Engineer: How does a nanobody grip a largely helical surface where hydrophobic side chains lie among charged and polar ones? It has to cover the greasy parts without stranding polar groups away from water. The target is an ArsR family transcriptional regulator from Acetobacteraceae.

Target sequence: MGQSAPLTAEEDIRADMAKSILPSDDSEIELDAMMRNATLASQFLRCIANPHRLMVLCHLTHGEASVGQLERELGIRQAHLSQQLARLRQDGMVTTRRDSRTIYYSLGSEAAREVVALIYRLFCTAETGSAGGCG

Starting nanobody: QLQLVESGGGLVQAGGSMRLSCAASGTLGLFLVGWHRQAPGKQRELVAKIFNNMTDVDDSVKGRFTISRDNTKNTVYLQMNSLKVEDTAVYYCAATDISSGGKLYWGQGTQVTVSS

Folding the sequences together gives this model.
Amino acid sequence: MGQSAPLTAEEDIRADMAKSILPSDDSEIELDAMMRNATLASQFLRCIANPHRLMVLCHLTHGEASVGQLERELGIRQAHLSQQLARLRQDGMVTTRRDSRTIYYSLGSEAAREVVALIYRLFCTAETGSAGGCG
Amino acid sequence: QLQLVESGGGLVQAGGSMRLSCAASGTLGLFLVGWHRQAPGKQRELVAKIFNNMTDVDDSVKGRFTISRDNTKNTVYLQMNSLKVEDTAVYYCAATDISSGGKLYWGQGTQVTVSS
């Protein structure tokens, strides 16, 4: 029966990554799968690796915001902020909703939320030993 | 428990186009989602992966196949253009929780048959 889903593809990829952590003589297939996943991860991180985009994302972990709110609270000029928001929207990091004539941005990526939370823990709380906002 | 339901497969003439859909029962935000295919008598192979809006498409179909997602519908798509008889296979959607190396979920598969 050639219709049953193979159960091993992603399980093999996970197992292959675990093997690459442990010393192994294993296959070029395992390395290829790891590199393909690393490429996707690298592309994702490049979308976040910009100070203004990171500040915007950190602010949005606290709730949605309009462009005007972001300008005031982050001190980023409107033209530059609009450019960064367009980039974030294109890459799926933020989503929008319209309320009358105002557009509100919010996080559109659970992965971005997790990365920003990690960055916050490493850079914003380590110096004080307590939780605080990055935005 | 995440469920994946594929649709959109069927018969198509060589040179034609087809779009497959993989609808998830929940959010795919922390999932690496991929399309795989298995042709008769062949091993399963990865076709394309997507994480967020970042994509990786296998070289054998690059330029002809595009993977995308609609987060409002929890759906991942595979657009297949310029189809060849060699693209005939059962296509499977798979999703893996990347945050924990966690559980793998598969769809039931959908048959794509490309006739000459």

Analyst: Every structure and outcome here comes from a model's prediction, and none from an experiment. Numbering is sequential along each chain, with no antibody scheme. Each mutant is built on, and compared with, the best design so far, which we call the reference.

Engineer: What happens with G29K/T96V, in the binder's CDR1 and CDR3?

Analyst: This mutant is predicted to bind far more weakly. Binder G29 only grazes target E110 and A111, and binder T96 has no consistent partner, yet the mutant cannot be placed reliably on the target. Those sparse contacts do not explain the loss.

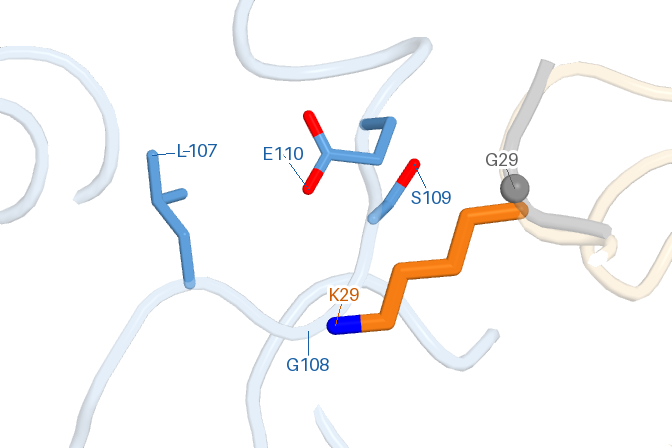
G29K overlaid on the reference pose near target S109 and E110, with the old residue gray, the new one orange and the target blue. These views use one predicted model apiece and draw its polar contacts as dashes; the discussion ignores those that don't recur across predictions.

Engineer: And L32I, in CDR1?

Analyst: It is predicted to be helpful, and becomes the reference. Leucine brushes target N37 and L40, whereas isoleucine rests against N37. The pose adjusts, and binder F51 gains contact with target L40. Branching closer to the backbone may fit this helix face better.

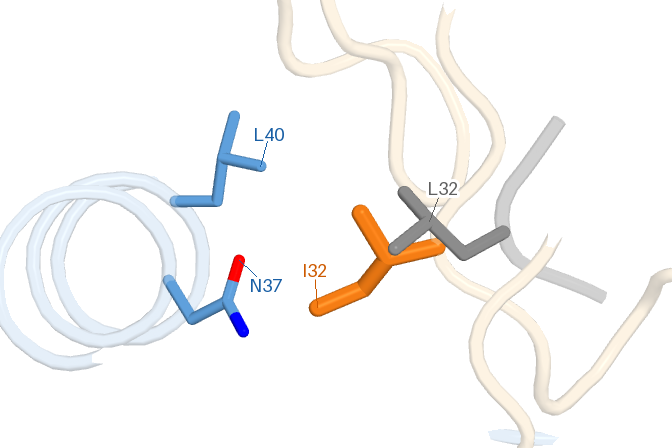
L32I beside target N37 and L40.

Engineer: What about T27S/F51P, spanning CDR1 and CDR2?

Analyst: The pair is predicted to be very harmful, leaving no dependable pose. Binder T27 hardly reaches target E110, but binder F51 lies against target L40, F44 and A111. Proline removes that aromatic surface and constrains the backbone, a plausible cause, though neither swap is isolated.

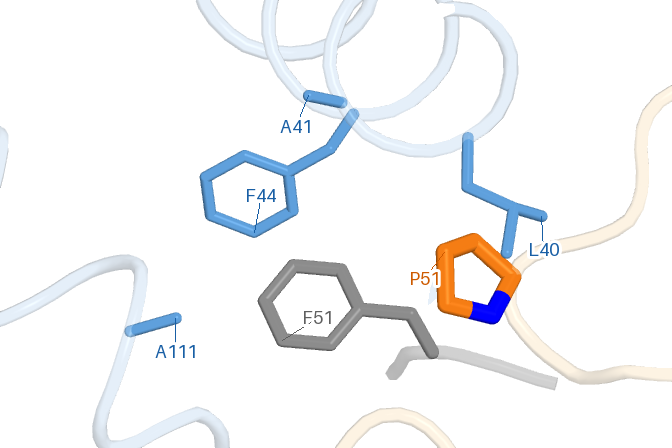
F51P overlaid on the reference pose, with target L40, F44 and A111.

Engineer: How does G29D/N52F fare?

Analyst: Much weaker binding is predicted. In CDR2, binder N52 touches target F44 and hydrogen bonds to S109 and the backbone of D91 and G92. Phenylalanine cannot make those bonds, while aspartate at binder position 29 brings negative charge near target E110. Without a credible pose, either remains suspect.

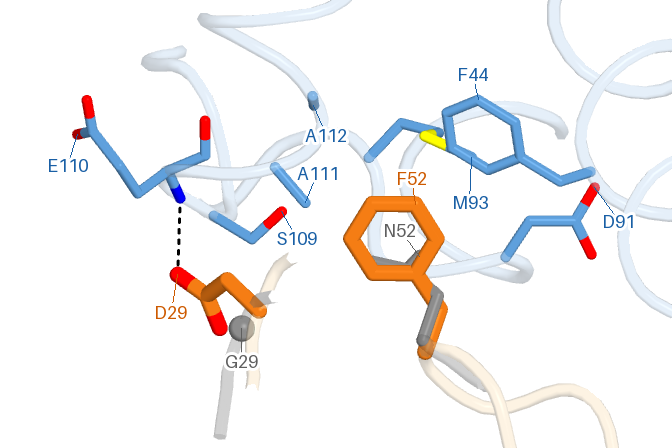
N52F and G29D among target F44, D91, S109 and E110.

Engineer: Suppose both swaps fall in CDR2, as in N52D/M54D?

Analyst: That is predicted to be strongly harmful, with no clear binding position. Binder M54 normally nestles among target Q43, F44, C47 and D91. The mutant gives up that hydrophobic side chain and puts carboxylates near target D91, so lost packing and repulsion may both contribute.

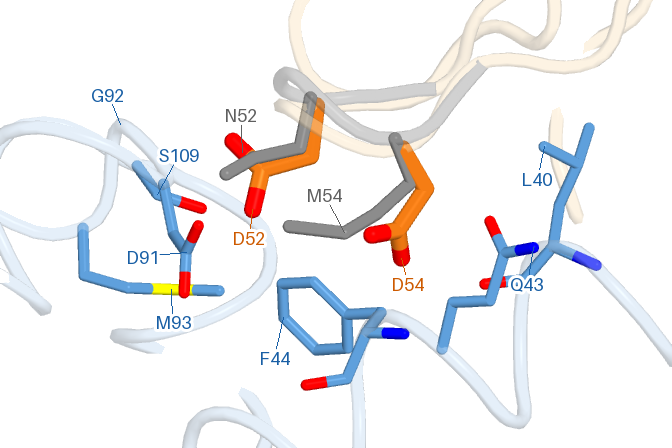
M54D and N52D overlaid on the reference pose, near target Q43, F44 and D91.

Engineer: What does G29Y/M54L do?

Analyst: It is predicted to bind far more weakly, and its placement is uncertain. Leucine preserves hydrophobic character beside target F44 and C47, whereas tyrosine adds a large ring where glycine skims target E110 and A111. Tyrosine is the more drastic change, but this pair cannot assign blame.

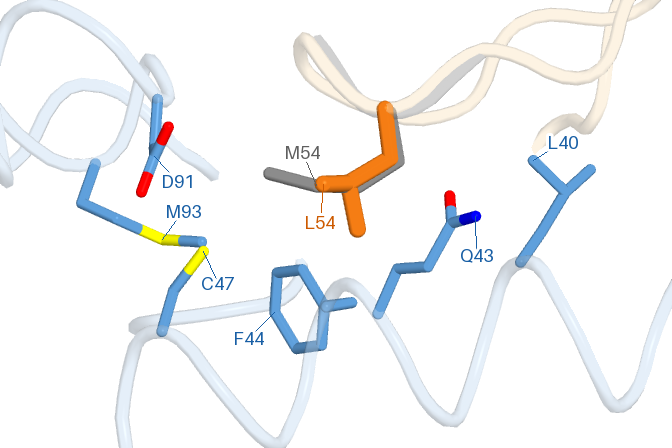
M54L overlaid on the reference pose, beside target Q43, F44, C47 and D91.

Engineer: And the neighboring CDR2 swaps N53Q/M54H?

Analyst: Together they are predicted to be very harmful, and no trustworthy complex emerges. Binder N53 hydrogen bonds to the backbone of target Q90 and touches D91 and G92. Glutamine's extra length could misplace that amide, and a rigid, polar histidine may fit poorly where methionine meets target F44.

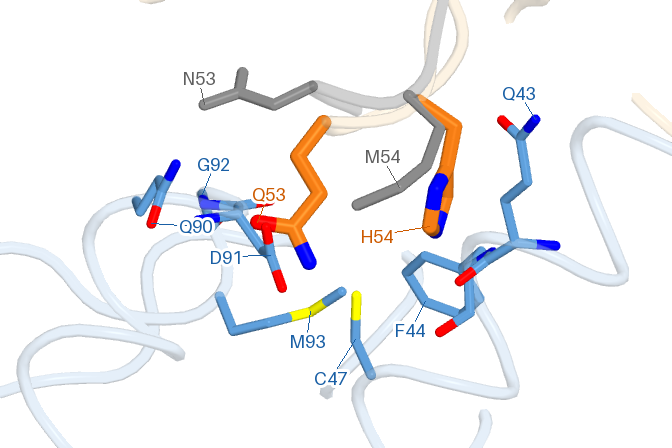
M54H and N53Q overlaid on the reference pose, with target F44, Q90 and D91.

Engineer: What about G29L by itself?

Analyst: That swap alone is predicted to weaken binding greatly. Glycine's faint contact with target E110 and A111 gives way to an unresolved pose. Since the mutants carrying lysine, aspartate or tyrosine here also fare badly, I infer that the loop needs glycine's small size or backbone freedom.

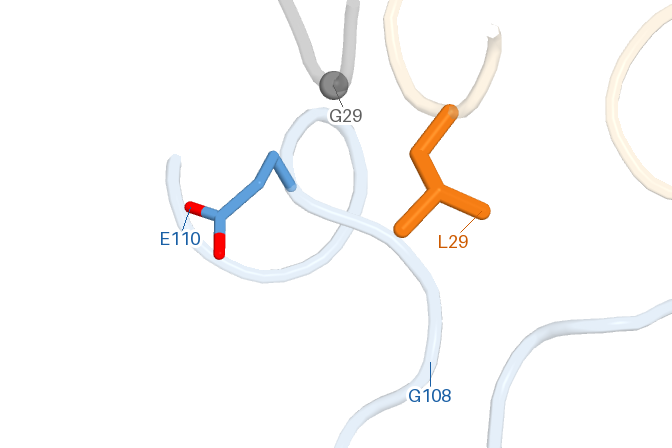
G29L near target G108 and E110.

Engineer: How does L30M/F51A compare?

Analyst: It is predicted to bind much more weakly, with no settled orientation. Binder L30 lies against target E110 and A111, and binder F51 covers target L40, F44 and A111. Alanine cannot fill the ring's space, which may explain the loss, although methionine could contribute.

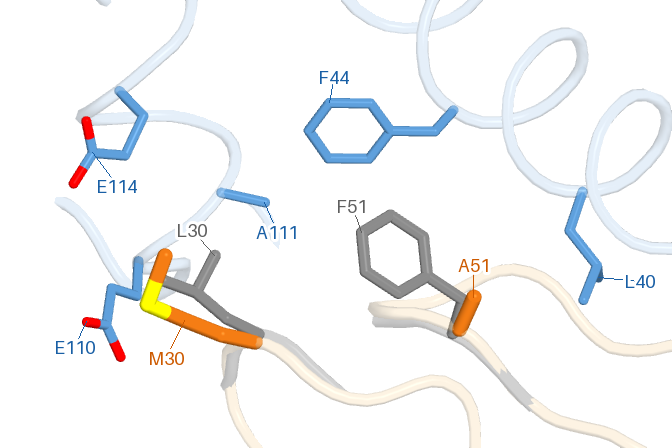
F51A and L30M overlaid on the reference pose, with target L40, F44, E110 and A111.

Engineer: What comes of L30D/N52L?

Analyst: This mutant is predicted to bind more tightly, and both swaps enter the reference. Where leucine simply leans on target E110 and A111, binder D30 hydrogen bonds to their backbone and to S109. They lie at the start of a helix, where exposed backbone NH groups can welcome a carboxylate, even beside a glutamate.

Binder L52 gives up asparagine's hydrogen bonds and fits against target F44, G92 and S109. As the pose moves, binder N53 gains a backbone hydrogen bond with target D91, the backbone of binder T55 bonds to target Q43, and binder D56 meets target T39. Binder F51 and N53 lose touch with target A111 and G92, respectively. The credit belongs to the pair.

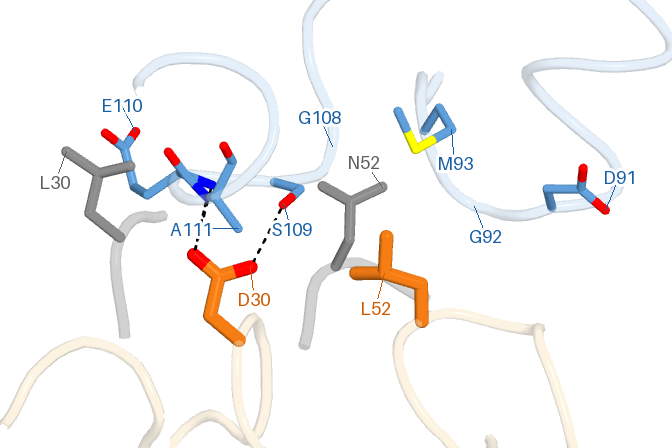
N52L and L30D with target G92, S109, E110 and A111.

Engineer: What about two arginines, I32R/N53R?

Analyst: They are predicted to be very harmful. Binder R32 keeps contact with target N37, adds a hydrogen bond to it and reaches L40. However, binder R53 merely rests on target D91 and G92, without asparagine's bonds to the Q90 and D91 backbone, and the shifted pose separates binder F51 from target L40. These losses seem to outweigh the additions.

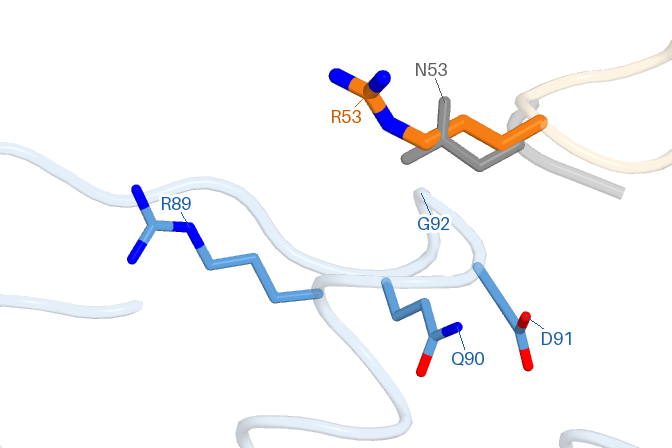
N53R beside target Q90, D91 and G92.

Engineer: And M54L on its own?

Analyst: It is predicted to be harmless but no real gain, so the reference keeps methionine. Leucine retains target Q43, F44 and D91 and adds C47 as the pose shifts. That points toward tyrosine as the trouble in G29Y/M54L, although the background differs.

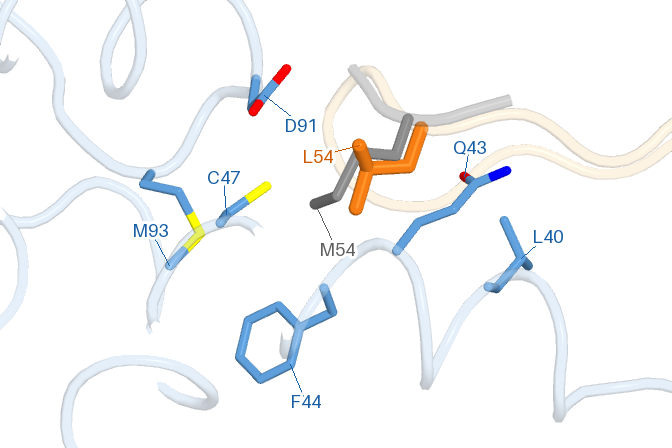
M54L among target Q43, F44, C47 and D91.

Engineer: What is the effect of I32L/T96V?

Analyst: Binding is predicted to be weaker. Back as leucine, binder residue 32 only skims target N37 and L40, and binder F51 loses target L40 in the altered pose. Neither threonine nor valine at binder position 96 engages the target consistently. This mirrors L32I, though valine could have an indirect effect.

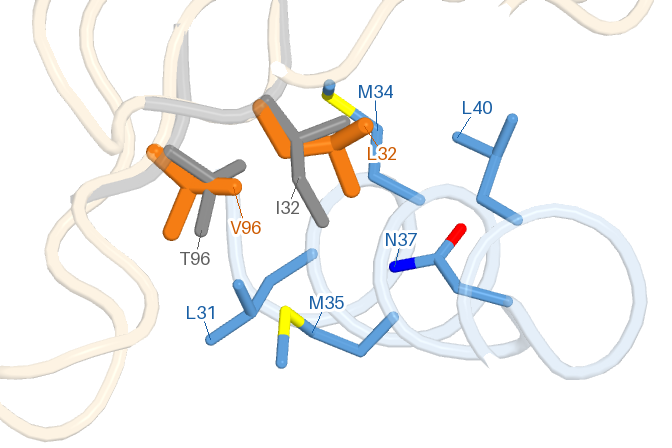
I32L and T96V, with the old binder overlaid on the new pose near target N37 and L40.

Engineer: How about M54L/S99L, combining CDR2 and CDR3?

Analyst: Tighter binding is predicted, making this the reference. Binder S99 has no stable partner, but L99 settles against target E110 and A111 in an adjusted pose. Binder L54 again adds target C47. Because M54L alone is neutral, the gain probably comes from S99L, perhaps by covering alanine and the nonpolar stem of glutamate.

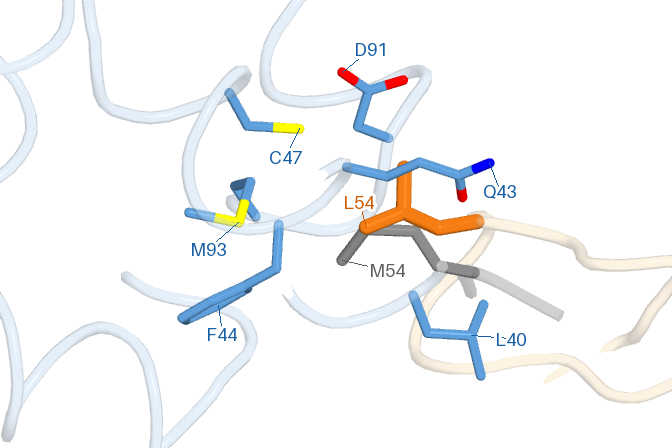
M54L in the M54L/S99L mutant, with target Q43, F44, C47 and D91.

Engineer: What happens with D30S/G101S?

Analyst: The mutant is predicted to bind more weakly. Binder S30 keeps none of aspartate's hydrogen bonds to target S109, E110 and A111, while binder position 101, in CDR3, has no lasting contact before or after. Serine may be too short to cap that helix, though losing glycine could also matter.

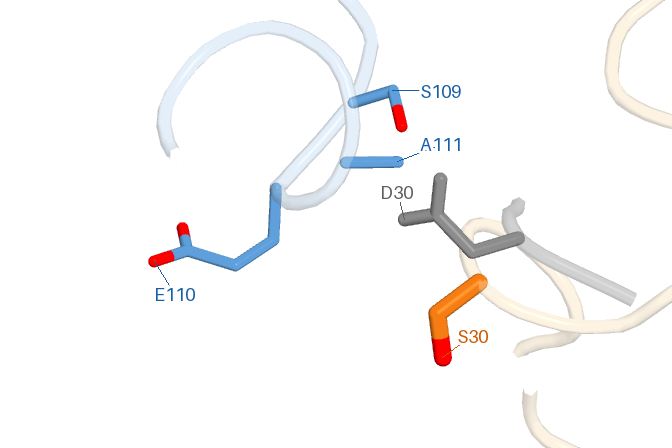
D30S beside target S109, E110 and A111.

Engineer: And F51E/G101N?

Analyst: It is predicted to be severely harmful, with no convincing docked arrangement. Binder F51 sits against target F44, while binder G101 has no regular partner. A charge replacing that ring probably suits the hydrophobic patch poorly, but the accompanying swap prevents a firm attribution.

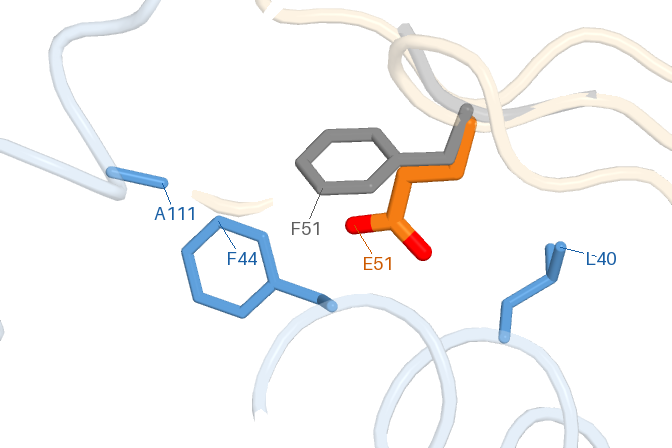
F51E overlaid on the reference pose, near target L40, F44 and A111.

Engineer: What does L99I do in CDR3?

Analyst: It is predicted to bind about as tightly, so leucine stays. Both side chains lie against target E110 and A111, suggesting that this spot accepts either branching pattern.

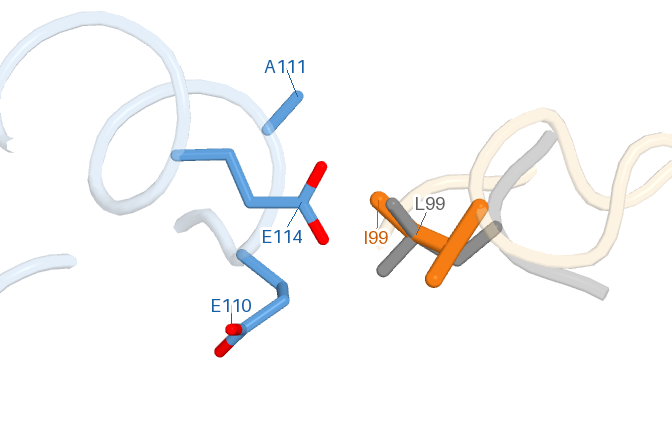
L99I beside target E110, A111 and E114.

Engineer: Which design comes out best overall?

Analyst: The one carrying L30D/L32I/N52L/M54L/S99L. It is predicted to bind far more tightly than the starting nanobody, with a confidently modelled interface.

Its sequence: QLQLVESGGGLVQAGGSMRLSCAASGTLGDFIVGWHRQAPGKQRELVAKIFLNLTDVDDSVKGRFTISRDNTKNTVYLQMNSLKVEDTAVYYCAATDILSGGKLYWGQGTQVTVSS

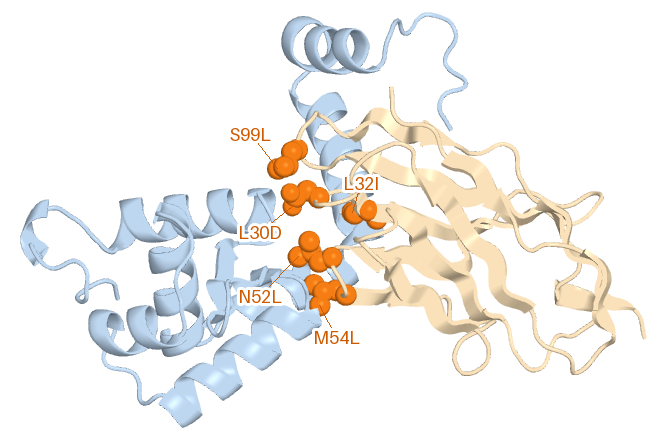
The whole final complex, with the target pale blue, the binder pale orange and side chains that differ from the start as orange spheres.

Engineer: So what does this target want from a binder?

Analyst: The predictions favor a hydrophobic CDR2 center, with binder F51, L52 and L54 gathered around target F44; methionine also serves at 54. Around it they favor short polar side chains that bond to the target's backbone: binder D30 at the helix start by target E110 and A111, and binder N53 at target Q90. They also favor isoleucine at binder position 32, which ends up against target L40, and leucine or isoleucine at 99. Binder K49, T55 and D56 add contacts along the target helix from R36 to Q43, though no swap tests them.

They argue against replacing binder G29, however slight its contacts look. Less certainly, because the evidence comes from paired swaps, they disfavor removing the binder's ring at 51, lengthening the side chain at 53, shortening aspartate to serine at 30, or putting a charged or polar residue at 54.